# A nanobody against a bacterial pterin dehydratase

The target is a putative pterin-4-alpha-carbinolamine dehydratase from bacteria.

Target sequence: MPEALLPTAIAEVLLSLPDWSGDINGLRRTYRFADFKAAMAFMQTAAVAIDAANHHPEWSNVYNRVDVTLRTHDAGDRVTELDIKLARLLDMAAEKSAPAKPRAT

The binder is a 119-residue nanobody, starting from this sequence: QWQLVESGGGLVQAGGSLRLSCTASGFTLSSFFVGWYRQTAGNEREWVAFIRRSGSTKYADSVKGRFTISRDNAKNTVYLQMNSLKPEDTAVYYCAAAGAVGGKIIRYWGQGTPVTVSS

Folding the sequences together gives this model.
């Protein structure tokens, strides 16, 4: 059972996950795609990796948007290395589905 | 107000060099992990380099041997020295600082500084 990550470990990891935010209770990202079909393709692609990892996101879809929260129930709903690994897997799946890119401000 | 401000971007010919600066106001940057990122139009933000509080560094494969991240605590500033620039290095460059304060994770982003590398 991986242990809950310290806040400083999460802060460092978030530098390698620039589109994610979070705290000790969850990593969070919103993915936005061109349309509903692209959002569904992302979720289907991700489902293969999620099933193989046996670690599941809390997520929802509205049209082109997929909202994701990652945390580990067996670690007291804290963030663990399993959540970091899953965040990277989801980002890889999203690249295959070509999400709409955020604008620089 | 807490801010990160990037500077030093501009137009440079391939093979040239630029030094980017990331200066914090309102907080002490040496207490944070600091990273540089870049973004081209239509793409997600790409990590480039980071520096830990200890001074240890890590680089993306695409920039190893060409870019160097460093820290000047007296100036509350982190630098990205970019040498041997290539057209594919053209992007808006951002710095970010991340840390934990009172169990809360805090991350600040700069506004970005554009870099154009002409062939």

Residues are numbered sequentially along each chain, without an antibody numbering scheme. The site centres on a target helix that presents Pro7, Thr8, Ile10, Ala11, Glu12, Leu14 and Leu15. It continues through a loop, Leu17 to Trp20, to the strand residues Gly22, Asp23 and Arg29. All structures and binding effects here are computed, not measured, and may be mistaken.

At the start, binder Phe33, Phe50, Arg52, Ala98, Ala100 and Ile105 cover the helix. Binder Tyr37, Arg107 and Trp109 meet its end and the loop, while binder Glu44 pairs with target Arg29.

## CDR1, CDR2 and CDR3 around the helix

We begin with I106V in CDR3, where the isoleucine has no lasting contact with the target. When I106V is introduced, the predicted complex is about as tight as before. Valine finds no steady partner either, which probably explains the indifference, although binder Phe33 loses touch with target Ala11. The starting sequence remains the working design, which changes only when a variant improves on it.

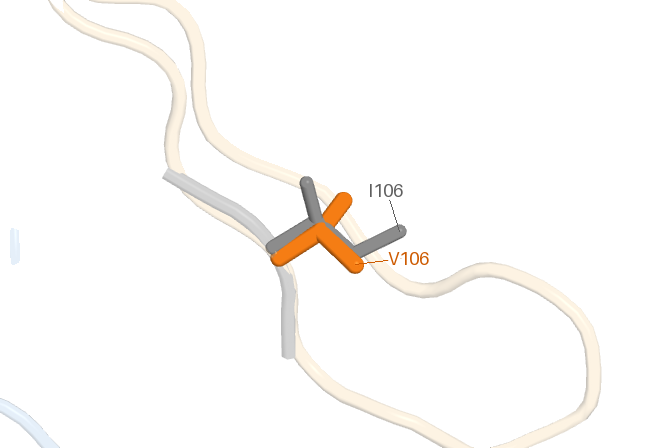
I106V is shown with the old side chain gray and the new one orange; target residues, blue in other close-ups, are too distant to appear. Only one of the repeated predictions is pictured each time, with dashes for its possible hydrogen bonds; the text goes by what most predictions agree on, which may be fewer bonds.

V34F enlarges a CDR1 valine that only grazes target Leu15. With V34F, the binder's computed hold loosens. The variant cannot be placed reliably on the target, so its contacts are unknown. This position usually points into the nanobody core, where a ring might disturb the fold.

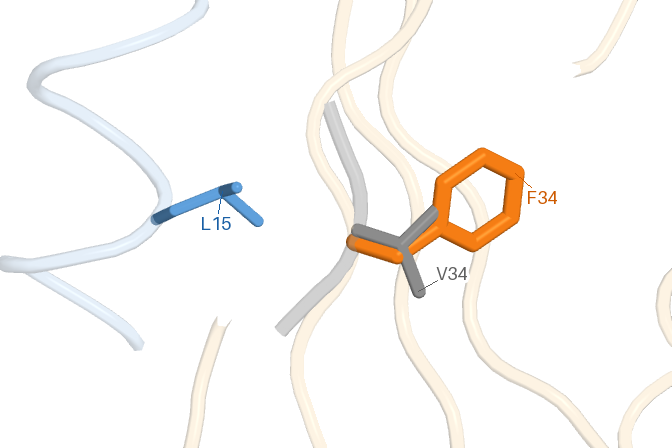
V34F is shown with target Leu15.

A100W and R107Y come together in CDR3. Binder Ala100 rests on target Pro7 and Thr8, and Arg107 hydrogen-bonds to the target backbone at Leu14, Leu17 and Trp20. The binder bearing both is predicted to stick less well than the working design, and its position is uncertain. Tyrosine cannot reach several backbone carbonyls at once as arginine can, but the bulk of tryptophan could also be responsible.

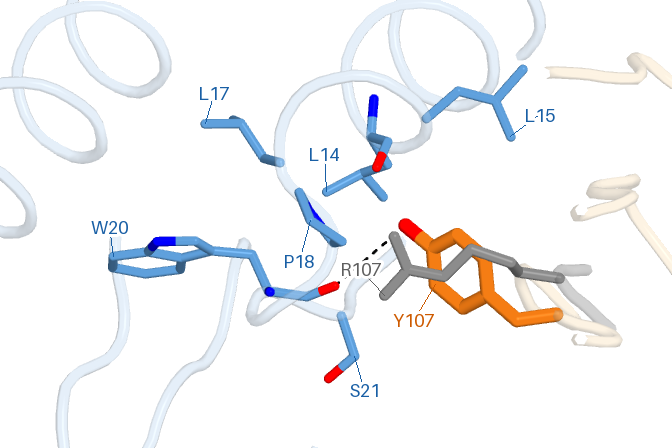
R107Y is shown with target Leu14, Leu17, Pro18 and Trp20.

G35L and A98G alter a glycine lying just within reach of target Leu15 and an alanine touching target Ala11 and Leu15. What follows for modelled binding is impairment, with no dependable bound structure. Leucine may crowd the helix, while the new glycine may cost packing and make CDR3 more flexible.

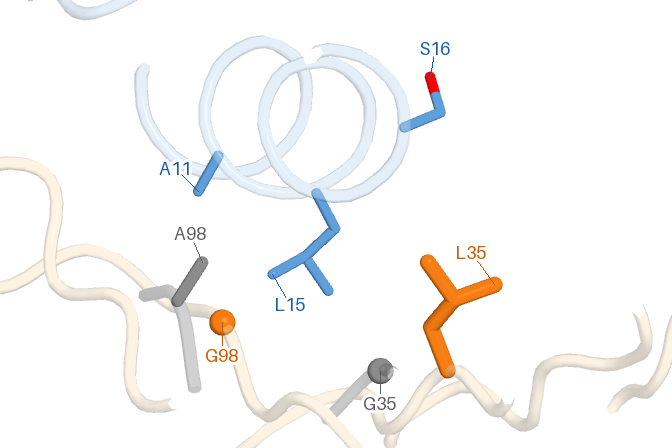
A98G and G35L are shown with target Ala11, Leu15 and Ser16.

Next, R52S is paired with I105L. Binder Arg52, in CDR2, forms a salt bridge with target Glu12, and Ile105 sits among target Pro7, Ile10, Ala11 and Asp23. When both mutations are introduced, the predicted complex is weaker and its geometry unclear. Serine cannot keep the salt bridge, and leucine branches differently from isoleucine; either could matter.

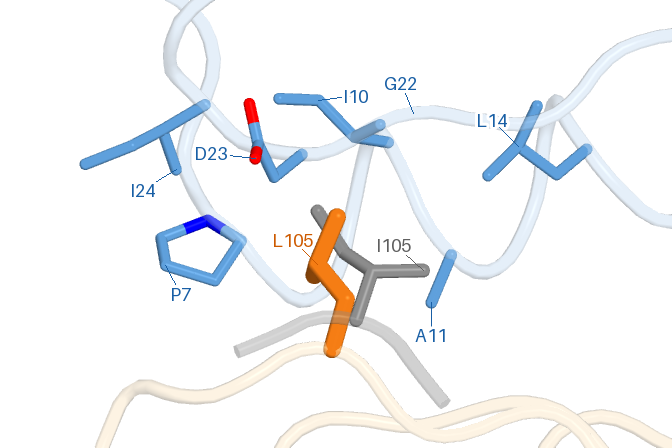
I105L is shown with target Pro7, Ile10, Ala11 and Asp23.

F33E and G103K replace a CDR1 ring lying across target Ala11, Glu12 and Leu15 and a CDR3 glycine skimming target Pro7 and Ile24. With this pair, the computed hold is essentially unchanged. Binder Glu33 still touches target Glu12 and Leu15, though it brings two negative charges together. Binder Lys103 meets target Ile24, binder Arg45 gains a salt bridge to target Asp19, and binder Ile105 reaches target Leu14. These gains may offset the repulsion. Neither mutation is kept.

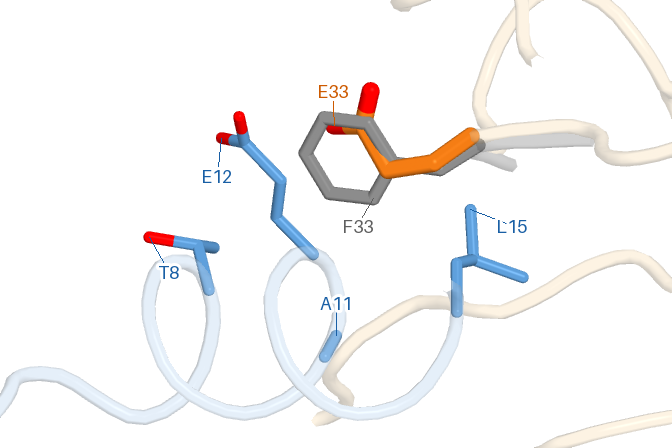
F33E is shown with target Thr8, Ala11, Glu12 and Leu15.

## The helix and the adjoining strand and loop

I105V trims one carbon from the side chain lodged among target Pro7, Ile10, Ala11 and Asp23. The binder bearing I105V is expected to stick better than the working design, and replaces it. Valine touches the same residues, while binder Phe33 loses target Ala11, so the contacts do not explain the gain. Perhaps the shorter, still beta-branched side chain fits more easily between helix and strand.

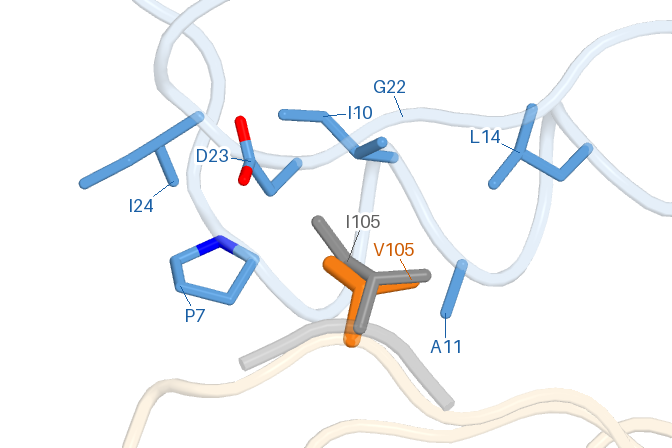
I105V is shown with target Pro7, Ile10, Ala11 and Asp23.

F33Y adds a hydroxyl to the ring, which now rests on target Glu12, while V105I restores isoleucine between helix and strand. The predicted consequence is impaired binding. Binder Tyr33 hydrogen-bonds to the backbone of target Thr8 and touches Thr8, Glu12 and Leu15. Binder Ile105 gains target Leu14 and Gly22 but loses Asp23. Undoing the valine plausibly contributes, and added contacts evidently need not mean a better fit.

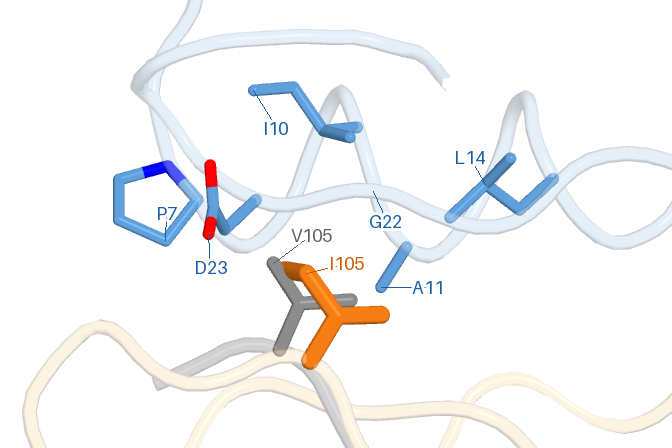
V105I is shown with target Pro7, Ile10, Ala11, Leu14 and Gly22.

R53F and R107Q remove two binder arginines. Arg53 in CDR2 merely brushes target Thr8, whereas Arg107 now bonds to the target backbone at Leu14 and Trp20. When the pair is introduced, the modelled complex is far weaker, with no trustworthy arrangement. Losing the arginine's hydrogen bonds to the backbone seems the likelier cause, though the mutations are not tested separately.

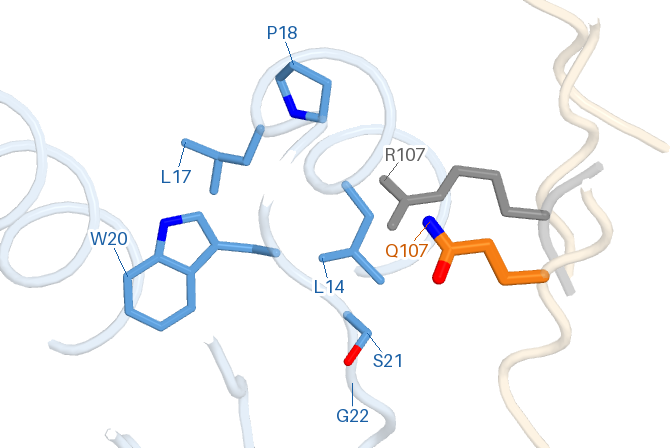
R107Q is shown with target Leu14, Leu17, Pro18 and Trp20.

## CDR1 facing target Glu12 and Leu15

F33R puts a positive charge in place of the ring that contacts target Glu12. With F33R, the predicted hold loosens sharply, and no clear binding mode emerges. One might expect a salt bridge, but binder Arg52 already pairs with that glutamate in the starting design. A second long cation may crowd or repel it.

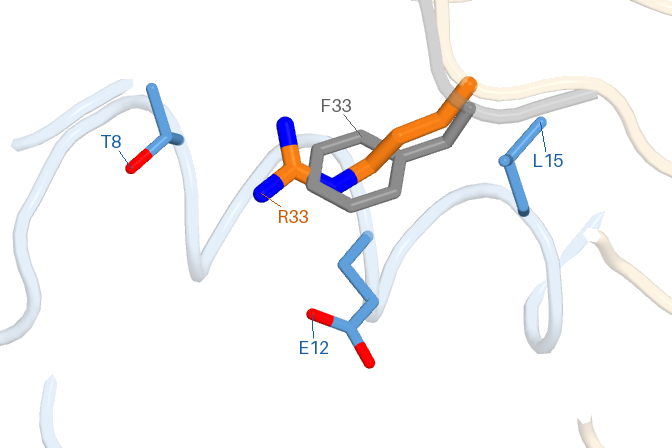
F33R is shown with target Thr8, Glu12 and Leu15.

G35Y places a large ring where glycine scarcely reaches target Leu15. The binder bearing it is computed to stick far worse than the working design and cannot be positioned with confidence. Together with the earlier variant containing G35L, this suggests that the helix needs the space glycine leaves open.

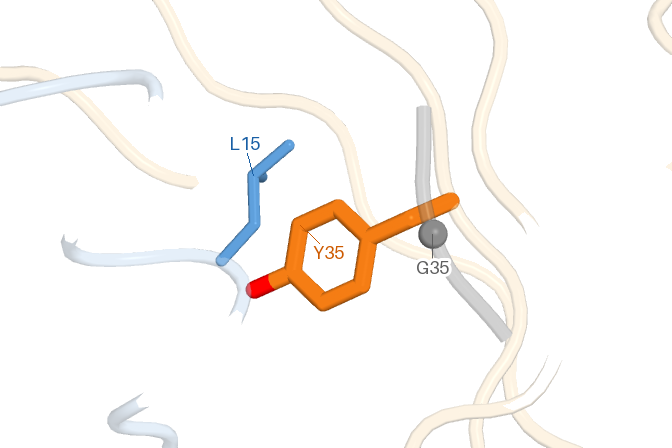
G35Y is shown with target Leu15.

F33Y now comes alone, changing the ring beside target Glu12 while binder Val105 stays. What follows for predicted binding is impairment. Tyrosine touches target Glu12 and Leu15 but makes no hydrogen bond to the target here. Its hydroxyl may give up contact with water for too little in return.

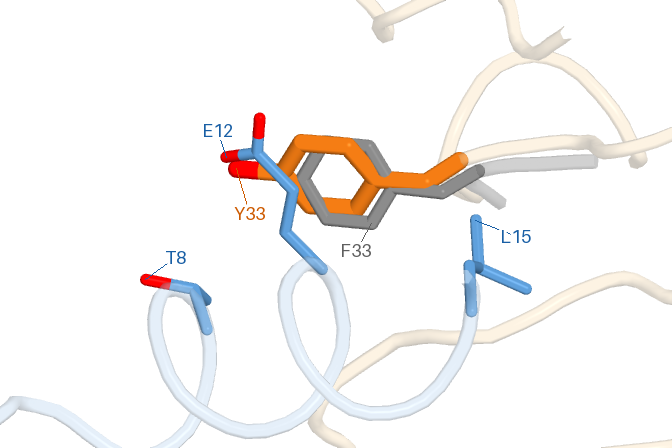
F33Y is shown with target Thr8, Glu12 and Leu15.

## The helix face around target Ala11

A98S and A100K make two CDR3 alanines polar. The first touches target Ala11 and Leu15, the second target Pro7 and Thr8. When they are introduced, the computed complex is much weaker, and its contacts cannot be read reliably. A long, charged lysine may suit the start of a helix poorly, since that end carries partial positive charge, but serine's share is unknown.

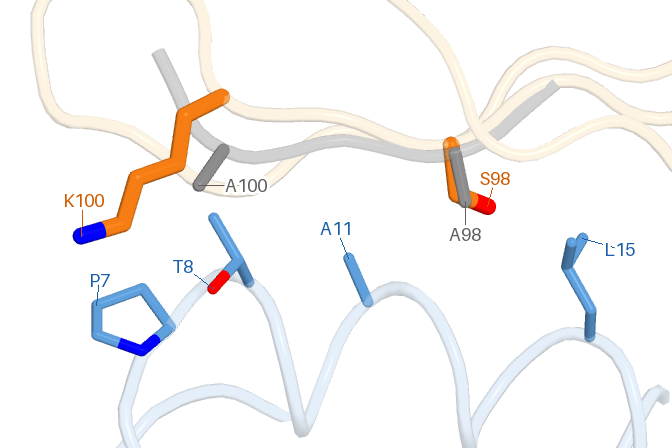
A98S and A100K, laid onto the earlier design's pose, are shown with target Pro7, Thr8, Ala11 and Leu15.

R53N and A98F change the arginine at the fringe of target Thr8 and the alanine against target Ala11 and Leu15. With both, the expected hold loosens greatly, leaving no credible placement. A rigid ring may be hard to accommodate so close to the helix. However, both variants lacking binder Arg53 fare badly, so that loss cannot be dismissed.

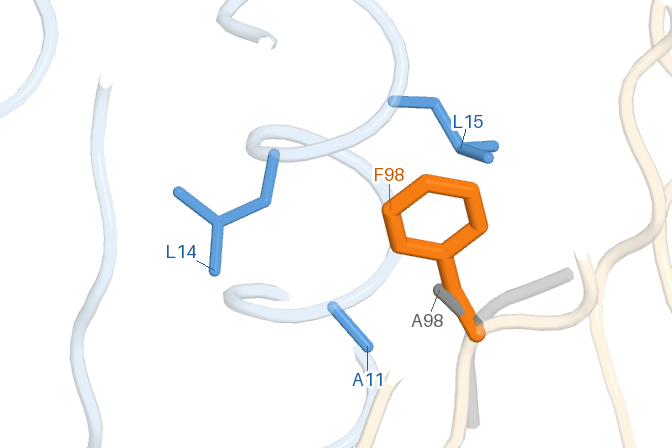
A98F is shown with target Ala11, Leu14 and Leu15.

A98N gives the same alanine, beside target Ala11 and Leu15, an amide group. The binder bearing A98N is predicted to stick better than the working design, and the mutation is carried forward. Asparagine keeps both contacts and adds a hydrogen bond to the backbone of target Ala11, while binder Arg107 gains one to the backbone of target Pro18. The amide seems long enough to reach the main chain without displacing the helix.

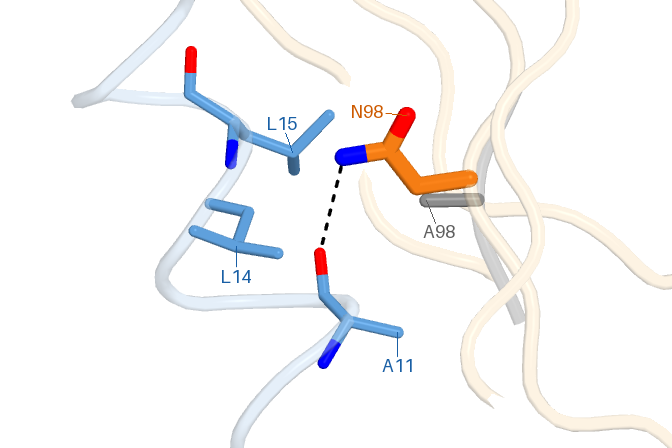
A98N is shown with target Ala11, Leu14 and Leu15.

A100V and I106V alter the alanine on target Pro7 and Thr8 and the isoleucine that lacks a steady target partner. The modelled result is enhanced binding, and both join the working design. Binder Val100 meets the same target residues, and Val106 still makes no lasting contact. Since I106V alone changed little earlier, fuller hydrophobic packing at position 100 is the likelier cause, although A100V is never tested alone.

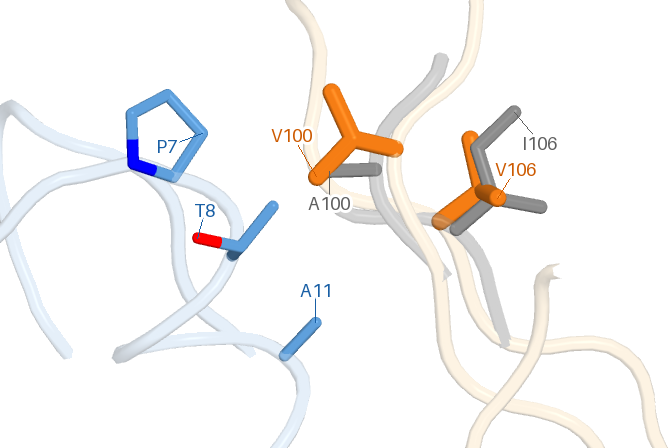
A100V and I106V are shown with target Pro7, Thr8 and Ala11.

F33N removes the CDR1 ring, which in this working design spans target Ala11, Glu12 and Leu15. When F33N is introduced, the predicted complex is hardly different, and phenylalanine stays. Asparagine touches only target Leu15, suggesting that the ring's wider contacts are dispensable here.

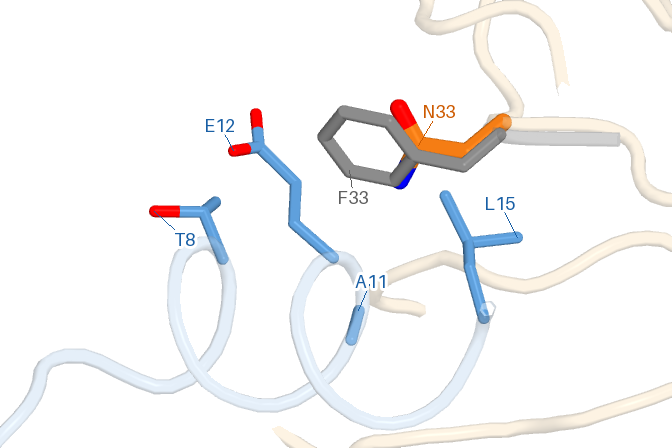
F33N is shown with target Thr8, Ala11, Glu12 and Leu15.

N98Y and G103D replace the asparagine bonded to target Ala11 and a glycine glancing off target Pro7. With these mutations, the computed hold loosens. Binder Tyr98 bonds instead to the backbone of target Leu14 and touches Leu14 and Leu15, while binder Asp103 makes a backbone-to-backbone hydrogen bond with target Ile24. Binder Trp47 gains target Ser16, but binder Val105 trades target Pro7 and Asp23 for Leu14, and binder Arg107 loses its bond to that leucine. CDR3 appears to shift at the expense of established contacts, and either mutation could drive this.

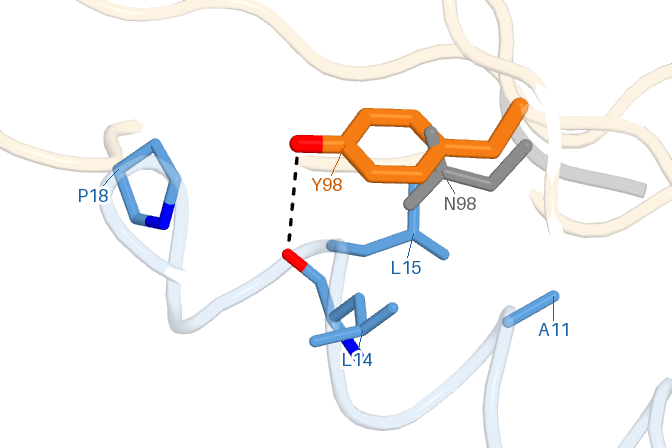
N98Y is shown with target Ala11, Leu14, Leu15 and Pro18.

## The interface as a whole

The best design carries A98N, A100V, I105V and I106V. It is predicted to bind far better than the start, with moderate confidence in the modelled interface.

Final sequence: QWQLVESGGGLVQAGGSLRLSCTASGFTLSSFFVGWYRQTAGNEREWVAFIRRSGSTKYADSVKGRFTISRDNAKNTVYLQMNSLKPEDTAVYYCAANGVVGGKVVRYWGQGTPVTVSS

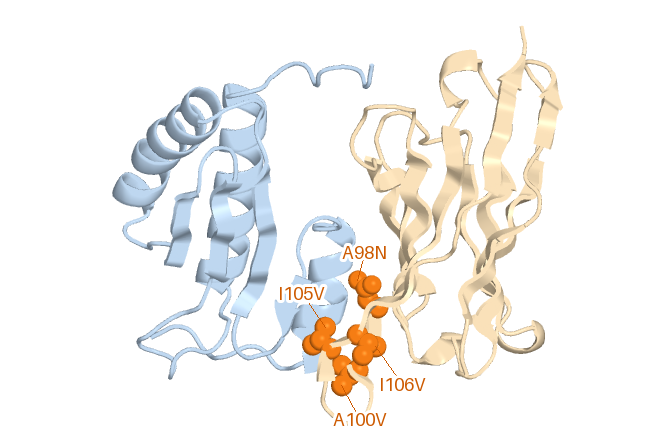
The final complex is shown with the target pale blue, the binder pale orange and the side chains of A98N, A100V, I105V and I106V as orange spheres.

The predictions favor compact CDR3 side chains along the target helix: asparagine at binder position 98 to bond with the backbone of target Ala11, valine at 105 between helix and strand, and probably valine at 100 against target Pro7 and Thr8. They also favor keeping binder Arg107 for the target's loop backbone and binder Arg52 for target Glu12, although each is replaced only alongside another mutation. Binder Tyr37, Glu44, Phe50 and Trp109 complete the interface, but their preferences are untested.

In CDR1, the predictions favor leaving Val34 and Gly35 free of added bulk. Position 33 accepts phenylalanine or asparagine, but tyrosine and especially arginine are best avoided. On the weaker evidence of paired mutations, so are aromatic rings at 98 and tryptophan or lysine at 100.